Designing a minibinder against a pectate lyase

The surface the binder covers is the N-terminal stretch of a pectate lyase from Actinomycetes, together with a few residues near the C-terminus. It offers strands with backbone groups available for hydrogen bonding, hydrophobic side chains along them, and polar loops in between. The binder is an 80-residue miniprotein. None of these binders has been made or assayed, so every structure and every effect on binding is a prediction.

Target sequence: MIIRNITFRSWNDDASNVQESATNVWVDHNTLTSGYDGAVDIKRGSDFITVSWNRVYNHDKSMLLGHSDDNASQDTGHLRVTYHHNWFDASTQRRPRVRFGNPVHVYNNYYYRNSGYGVASTMSAGVLVEGNYFESVSDPFHLGEGSSGPGTLVARNNYFVSSGSGQTGGSVQSIPYSYTLDSASSVKSIVTGGAGAGRISV

Starting binder sequence: DDDDWLYKVDAEVSVADGQKGVIVFIDDDGNTTRITLEGDGNELTMTVERDSDDDELKITSVPNPATASMRLKIRYRRKR

The two are predicted to dock like this:
């Protein structure tokens, strides 16, 4: 499934919602703003998904990965998602909030003025946070969230401007594919130059 | 309930004037259904739902596609 070059606004539940073992999904170059719940939510045994070059602004909850602490039977061994080159532009939380998924790869994203938290690793998830640019983010990443127990999180090669250092712990399974890593210090320019709807031809 | 669908959208959507947005479904046989939104800068309220059980695709909009200024194009292509 492919979703590209669309502006989503004023949704009542989730703007884009992927579940029931959906695979080979690409959510790319969209703008998501002014909604009431998740912008891009991925749940219920979904796997092998890429979320890339999206812009989220004027919105609280950006991206949920795994909907419930009680869904281990469906979600363990699934929810393997890559988030890259996304622009989290003055949003509040969940970029992403992860349950069970391992590995989950969060790389080359731009986090700007996120007042809650950036990334949360929960419920035995394994999250690699790599090459991201955090600007004015006091809590860029942490373990556990609310009543959800901790996952693992490895952070490397991130760039921080007026931001917290985050929380890490444990190990993450190897990323099973090749990828190109941009220099973290260049990510703000790269992502603001290309993320969101209206930047590509489809 | 959340367990009857693979993909669901219920949102106001727009595409920039003179541009295209896409939603593409690819089934297990490699057949594709392509929804193309031909942008005019205006919004429409769109509901898209892909069912998990009967392979049904439901698409609705307000205003109705027949009266909306944004053009919606739907193409099915068999791979085989």

In the starting model, the binder's first strand forms backbone hydrogen bonds with target Thr7, Arg9, Asn17 and Gln19, and its second strand pairs with target Ile2 and Arg4. Binder Tyr7, Val9, Val13, Ile23, Phe25 and Leu37 cover a hydrophobic patch made of target Met1, Ile3, Ile6 and Phe8. All mutations are in the binder, and each candidate is built on and compared with the best design so far.

The first candidate carries Val22Lys, in the second strand, and is predicted to be damaging. Valine rests against target Arg4 and Val202. Lysine keeps the backbone bond to Arg4 and the contact with Val202, but no longer lies against the arginine. A positive charge beside Arg4 is a plausible cause, as is the loss of a β-branched residue suited to a strand. The starting design stays.

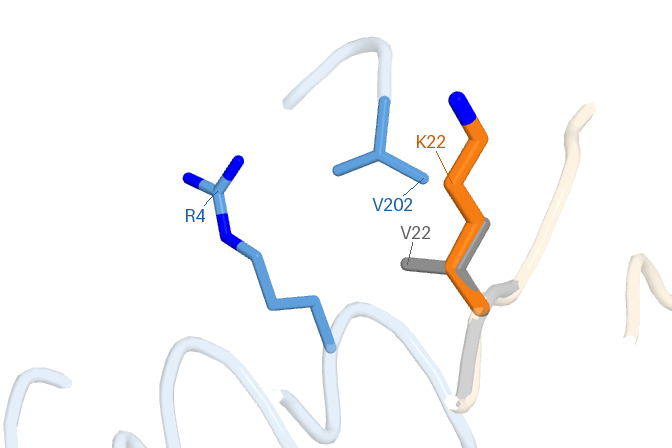
Val22Lys beside target Arg4 and Val202, with the old side chain in gray, the new one in orange and target residues in blue. Throughout, dashed lines are the polar contacts of just the one model drawn; only those that persist from model to model count as bonds in the text.

Combining Ala11Glu, Val22Thr and Phe25Tyr is predicted to be advantageous. In the first strand, Glu11 exchanges alanine's contact with target Trp11 for contacts with Phe8, Ser10 and Ala15. In the second, Tyr25 sits against target Met1 as phenylalanine did, and Thr22 keeps the backbone bond to Arg4 and the contact with Val202. Like lysine, threonine gives up the packing against Arg4, so that loss need not spoil a design. A few contacts of binder residues 5 to 7 also disappear. This comparison cannot divide the credit among the mutations, and all three are carried forward.

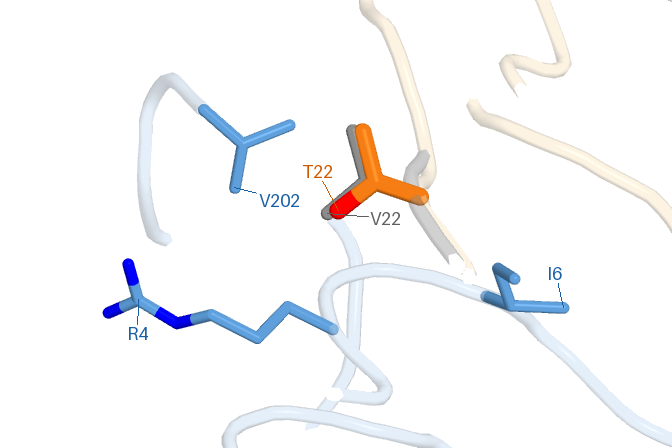
Val22Thr with target Arg4, Ile6 and Val202.

Val24Tyr, also in the second strand, is predicted to be tolerated. The backbone bond to target Ile2 persists and the ring adds a side-chain contact with that residue, while binder Thr22 loses touch with target Val202. There appears to be room for an aromatic group but no net reward, and Val24 stays.

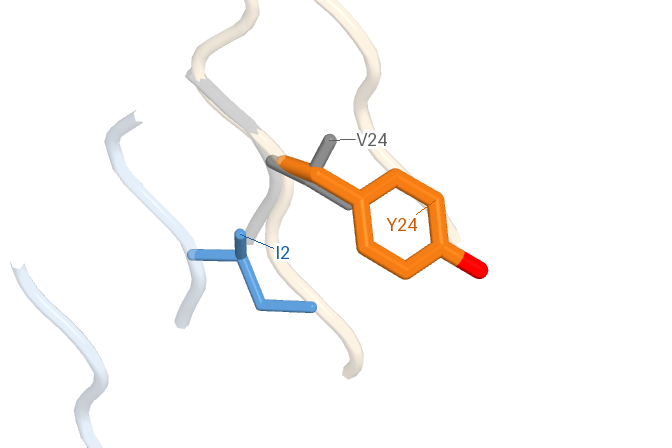
Val24Tyr next to target Ile2.

For Leu37Tyr, in the third strand, the prediction is severely damaging. Leucine lies against target Ile6 in the hydrophobic patch. The variant cannot be placed on the target with confidence, so its contacts are unknown. A long, rigid ring with a polar tip may simply not fit where leucine does. Leu37 is retained.

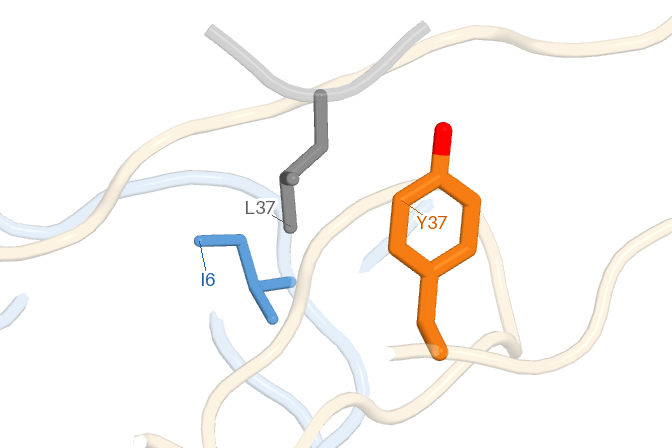
Leu37Tyr near target Ile6, with the variant laid onto the earlier design's pose.

Glu11Leu is predicted to be highly damaging. Glutamate contacts target Phe8, Ser10 and Ala15, whereas the leucine variant yields no reliable binding geometry. Although the nearby phenylalanine might seem to invite a hydrophobic partner, leucine's forked end may be harder to accommodate beside the target loop than a flexible glutamate. The mutation is dropped.

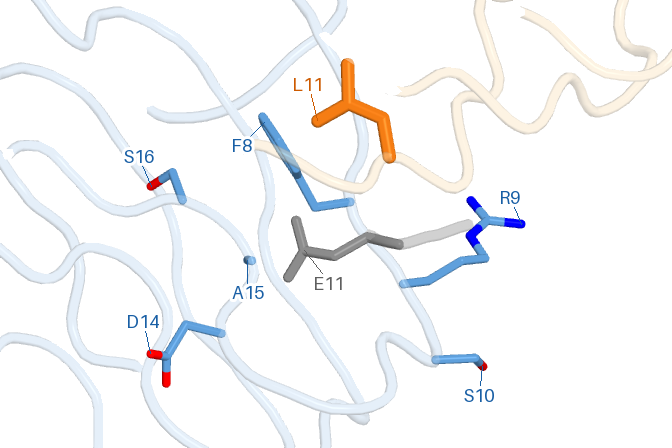
Glu11Leu among target Phe8, Arg9, Ser10, Asp14, Ala15 and Ser16.

Glu11Ala, which restores the starting residue, is predicted to be advantageous. Alanine touches only target Phe8, giving up the contacts with Ser10 and Ala15. With alanine ahead of glutamate and leucine far behind, the likely reading is that space here is tight, and alanine also avoids placing a charge near target Asp14. The earlier gain therefore seems to have come despite Glu11. This candidate, retaining Val22Thr and Phe25Tyr, becomes the best design so far.

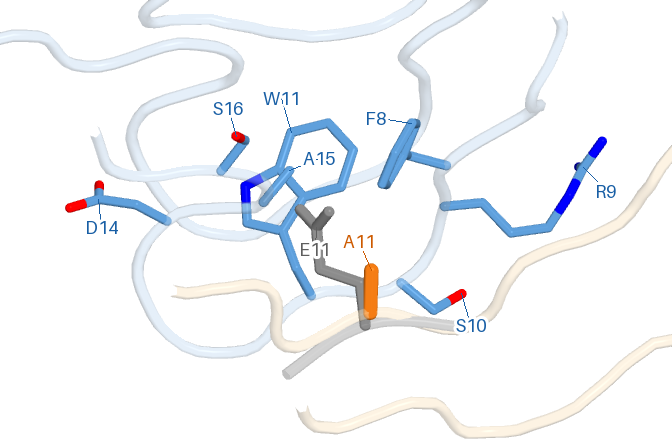
Glu11Ala with target Phe8, Arg9, Ser10, Trp11, Asp14, Ala15 and Ser16.

One position along, Glu12Met is predicted to be neutral. Both residues bond to target Arg9 through the backbone and lie against it, and methionine also reaches Ser10. The salt bridge from Glu12 to Arg9 in the starting model is already absent from the best design so far, which may explain why removing the charge costs little. Glu12 stays.

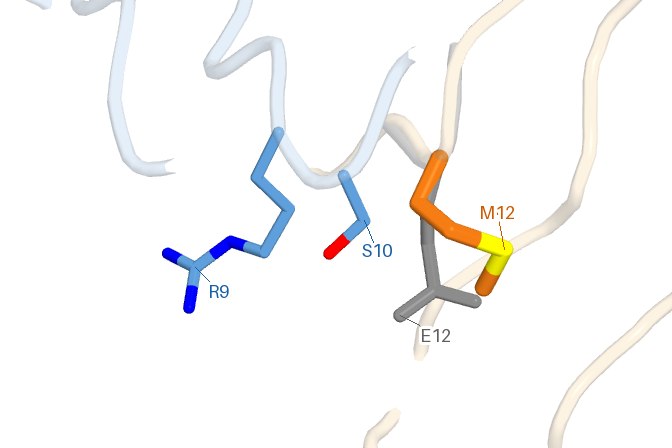
Glu12Met alongside target Arg9 and Ser10.

The next candidate combines Leu6Thr, Gly21Ala and Val24Met, and is predicted to be strongly damaging. Thr6 keeps the first strand's backbone bond to target Gln19 and adds contact with Glu20. In the second strand, Ala21 presses against target Asn5 and Ile6, which glycine only grazed, and Met24 adds side-chain contact with Ile2. Elsewhere, hydrogen bonds are lost from binder Gln19 to the target Gly198 backbone and from binder Arg71 to the target Ser10 backbone. The new methyl group at position 21 might push the chains apart, but no single mutation can be blamed. None is kept.

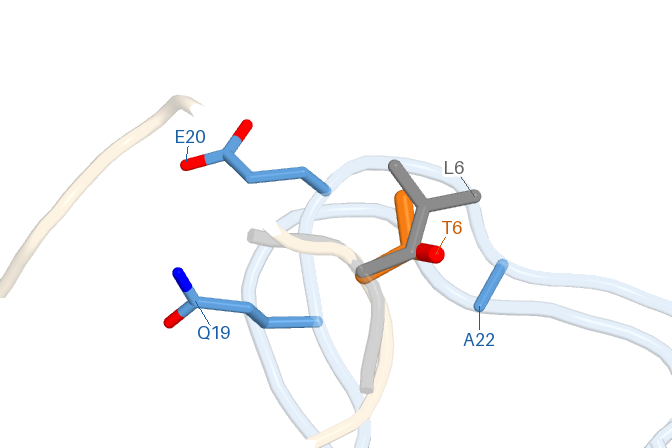
Leu6Thr near target Gln19, Glu20 and Ala22.

Together, Asp1Tyr, Asp4Tyr and Glu12Phe are predicted to be very damaging. In the binder's N-terminal loop, Tyr1 escapes aspartate's proximity to the like charge of target Asp13, but loses a backbone hydrogen bond to Arg44. Tyr4 gains a backbone bond to target Glu20 and contact with Ala22, while Phe12 makes the same contacts as methionine did. Binder Trp5 and Leu6 lose their backbone bonds to target Gln19, and binder Leu37 leaves target Ile6. A rearranged N-terminus may be the cost, outweighing a new salt bridge from binder Glu43 to target Arg9, though the mutations are not separated. All are discarded.

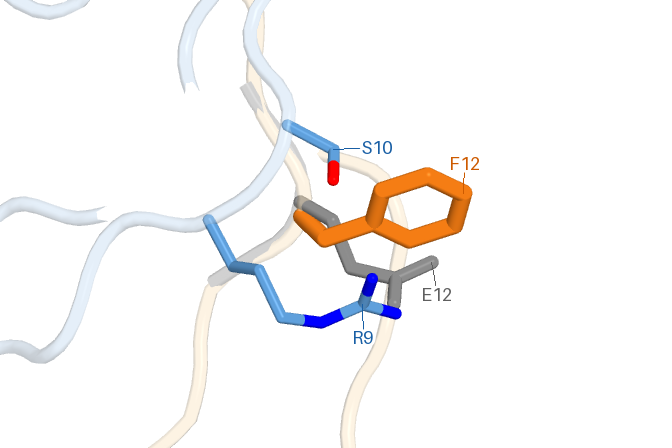
Glu12Phe with target Arg9 and Ser10.

In the first strand, Asp10Ala is predicted to be tolerated, with no clear change. Either residue forms a backbone hydrogen bond to target Ala15, suggesting that the carboxylate contributes little. Asp10 remains.

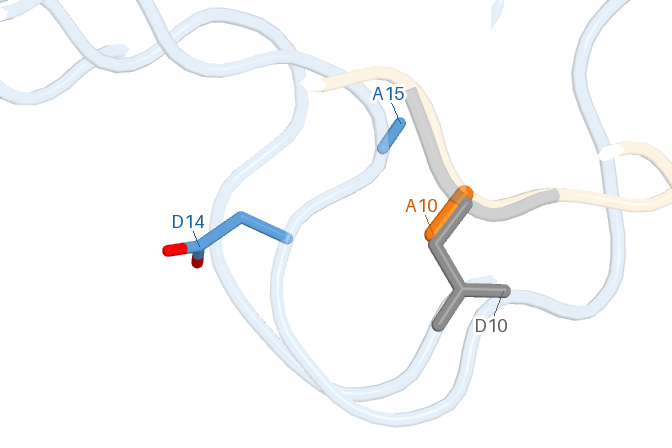
Asp10Ala beside target Asp14 and Ala15.

A strongly damaging effect is predicted for Tyr25Phe. Both rings rest against target Met1, so the local contacts do not explain the difference. Farther away, binder Trp5 and Leu6 gain some packing, but Trp5 loses its hydrogen bond to target Gln19, binder Tyr7 leaves target Val18, and binder Arg71 loses its bond to target Ser10. Because only the hydroxyl is removed, this candidate shows that tyrosine matters to the prediction in this background, perhaps by influencing how the binder seats. Tyr25 is kept.

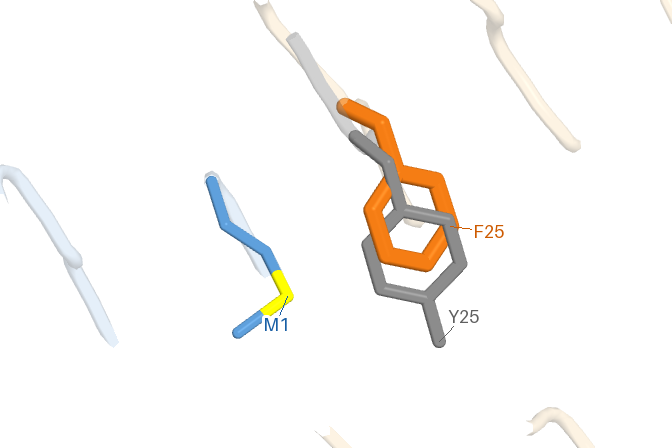
Tyr25Phe against target Met1.

The combination of Leu6Phe, Asp10Ser and Ile23Val is predicted to be severely damaging. Phe6 and Ser10 of the binder lose the backbone bonds to target Gln19 and Ala15, respectively, and only brush the surface. Val23, shorter than isoleucine by a carbon, still reaches target Ile3 but not Ile6. The bond from binder Gln19 to target Gly198 goes too. Both strands appear loosened, though each mutation's share is unknown, and the best design so far is unchanged.

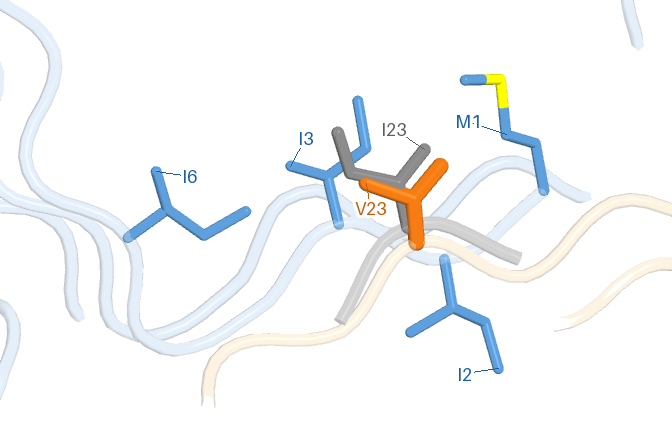
Ile23Val with target Met1, Ile2, Ile3 and Ile6.

Val13Ile is predicted to be tolerated. Both side chains are β-branched and hydrophobic, and both reach from the first strand to target Ile6 and Phe8. The extra carbon seems to fit without adding anything useful, so Val13 stays.

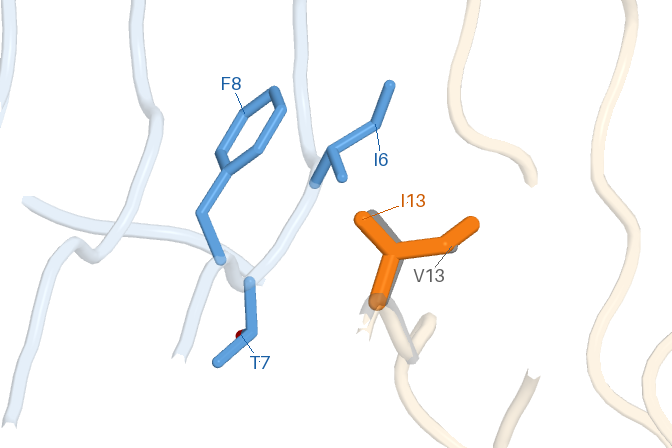
Val13Ile near target Ile6, Thr7 and Phe8.

With Lys8Asn, Ile23Val and Val24Trp, the predicted effect is damaging. Asn8 preserves the backbone bond to target Asn17 but loses lysine's packing against it. Val23 again falls short of target Ile6, while Trp24 adds contact with Ile2. Ile23Val has now appeared in two poorer candidates, which casts suspicion on it without isolating it. These mutations are not carried forward.

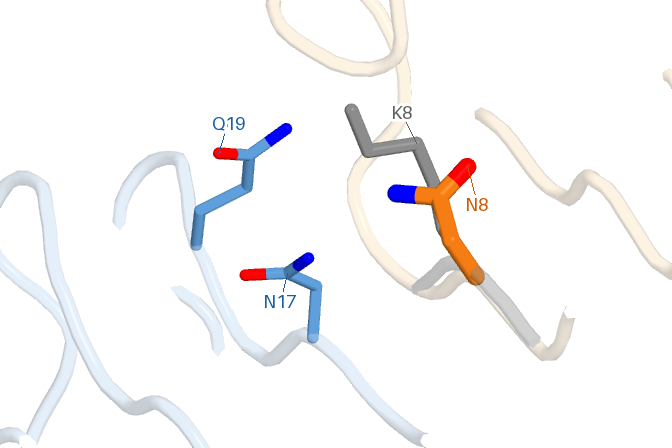
Lys8Asn beside target Asn17 and Gln19.

Ala16Trp, in the loop between the first two strands, is predicted to be neutral. Alanine scarcely reaches target Gly198, whereas tryptophan lies against Ala197 and Gly198 and hydrogen-bonds to the Ala197 backbone. The contacts do not reveal why this brings no gain. Ala16 is retained.

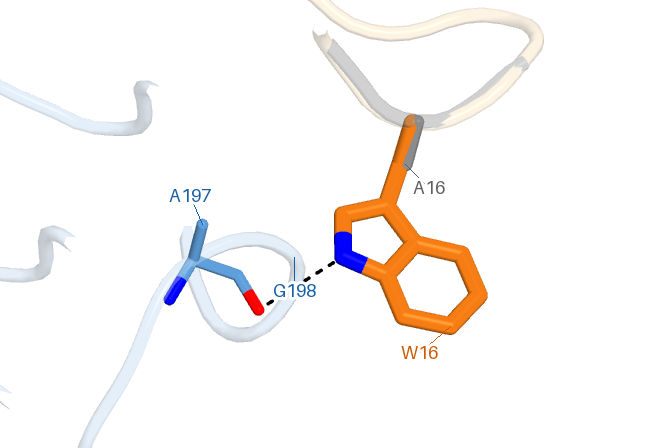
Ala16Trp with target Ala197 and Gly198.

In the same loop, Val15Asp is predicted to be damaging. Valine sits loosely by target Asn5 and Ile6, and aspartate only skims Thr7. Binder Gln19 loses its hydrogen bonds to target Asn5 and Gly198, along with its packing against Gly198. A charge at the edge of the hydrophobic patch may shift the loop and displace the glutamine. Val15 stays.

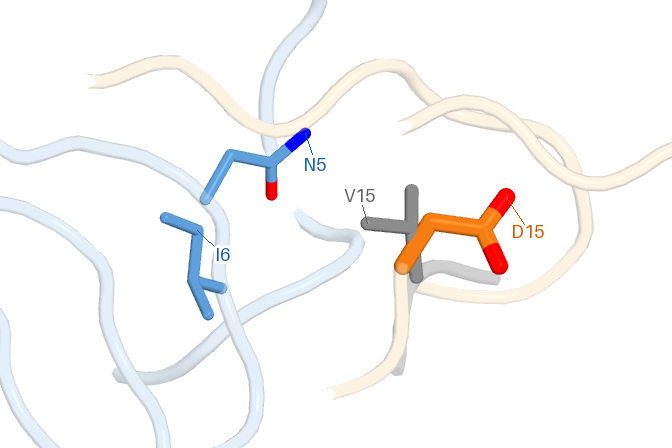
Val15Asp near target Asn5 and Ile6.

The best design overall differs from the start by Val22Thr and Phe25Tyr. It is predicted to bind better than the starting design, and its modelled interface is confident.

Final binder sequence: DDDDWLYKVDAEVSVADGQKGTIVYIDDDGNTTRITLEGDGNELTMTVERDSDDDELKITSVPNPATASMRLKIRYRRKR

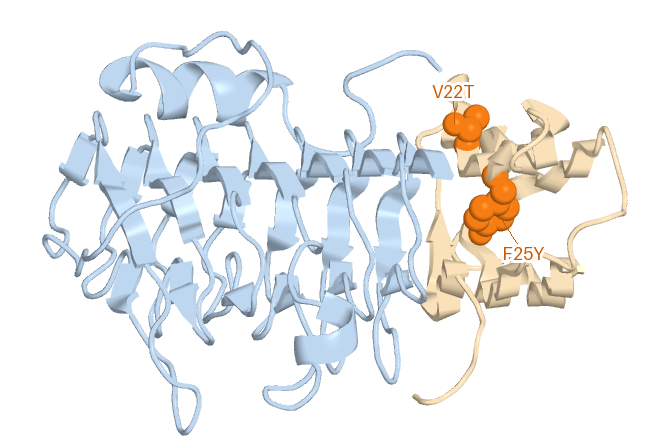
The final complex, with the target in pale blue, the binder in pale orange and the side chains that differ from the start as orange spheres.

The predictions favor a binder that pairs its strands with this target's backbone: binder positions 6, 8, 10, 12 and 14 with target Gln19, Asn17, Ala15, Arg9 and Thr7, and positions 22 and 24 with Arg4 and Ile2. Over target Ile3, Ile6 and Phe8, they favor modest aliphatic side chains, namely alanine at 11, valine or isoleucine at 13, leucine at 37 and probably isoleucine at 23. Tyrosine is preferred at 25, against target Met1, and threonine is compatible with position 22. Binder Gln19 is worth keeping within reach of target Asn5 and Gly198, and the acidic N-terminus within reach of target Arg44, although neither is tested alone.

Positions 10, 12, 16 and 24 each accept a quite different side chain without predicted benefit, so extra contact is not enough. The predictions argue against leucine or glutamate at 11, aspartate at 15, lysine at 22, phenylalanine at 25 and tyrosine at 37, and against combinations that break the first strand's backbone pairing.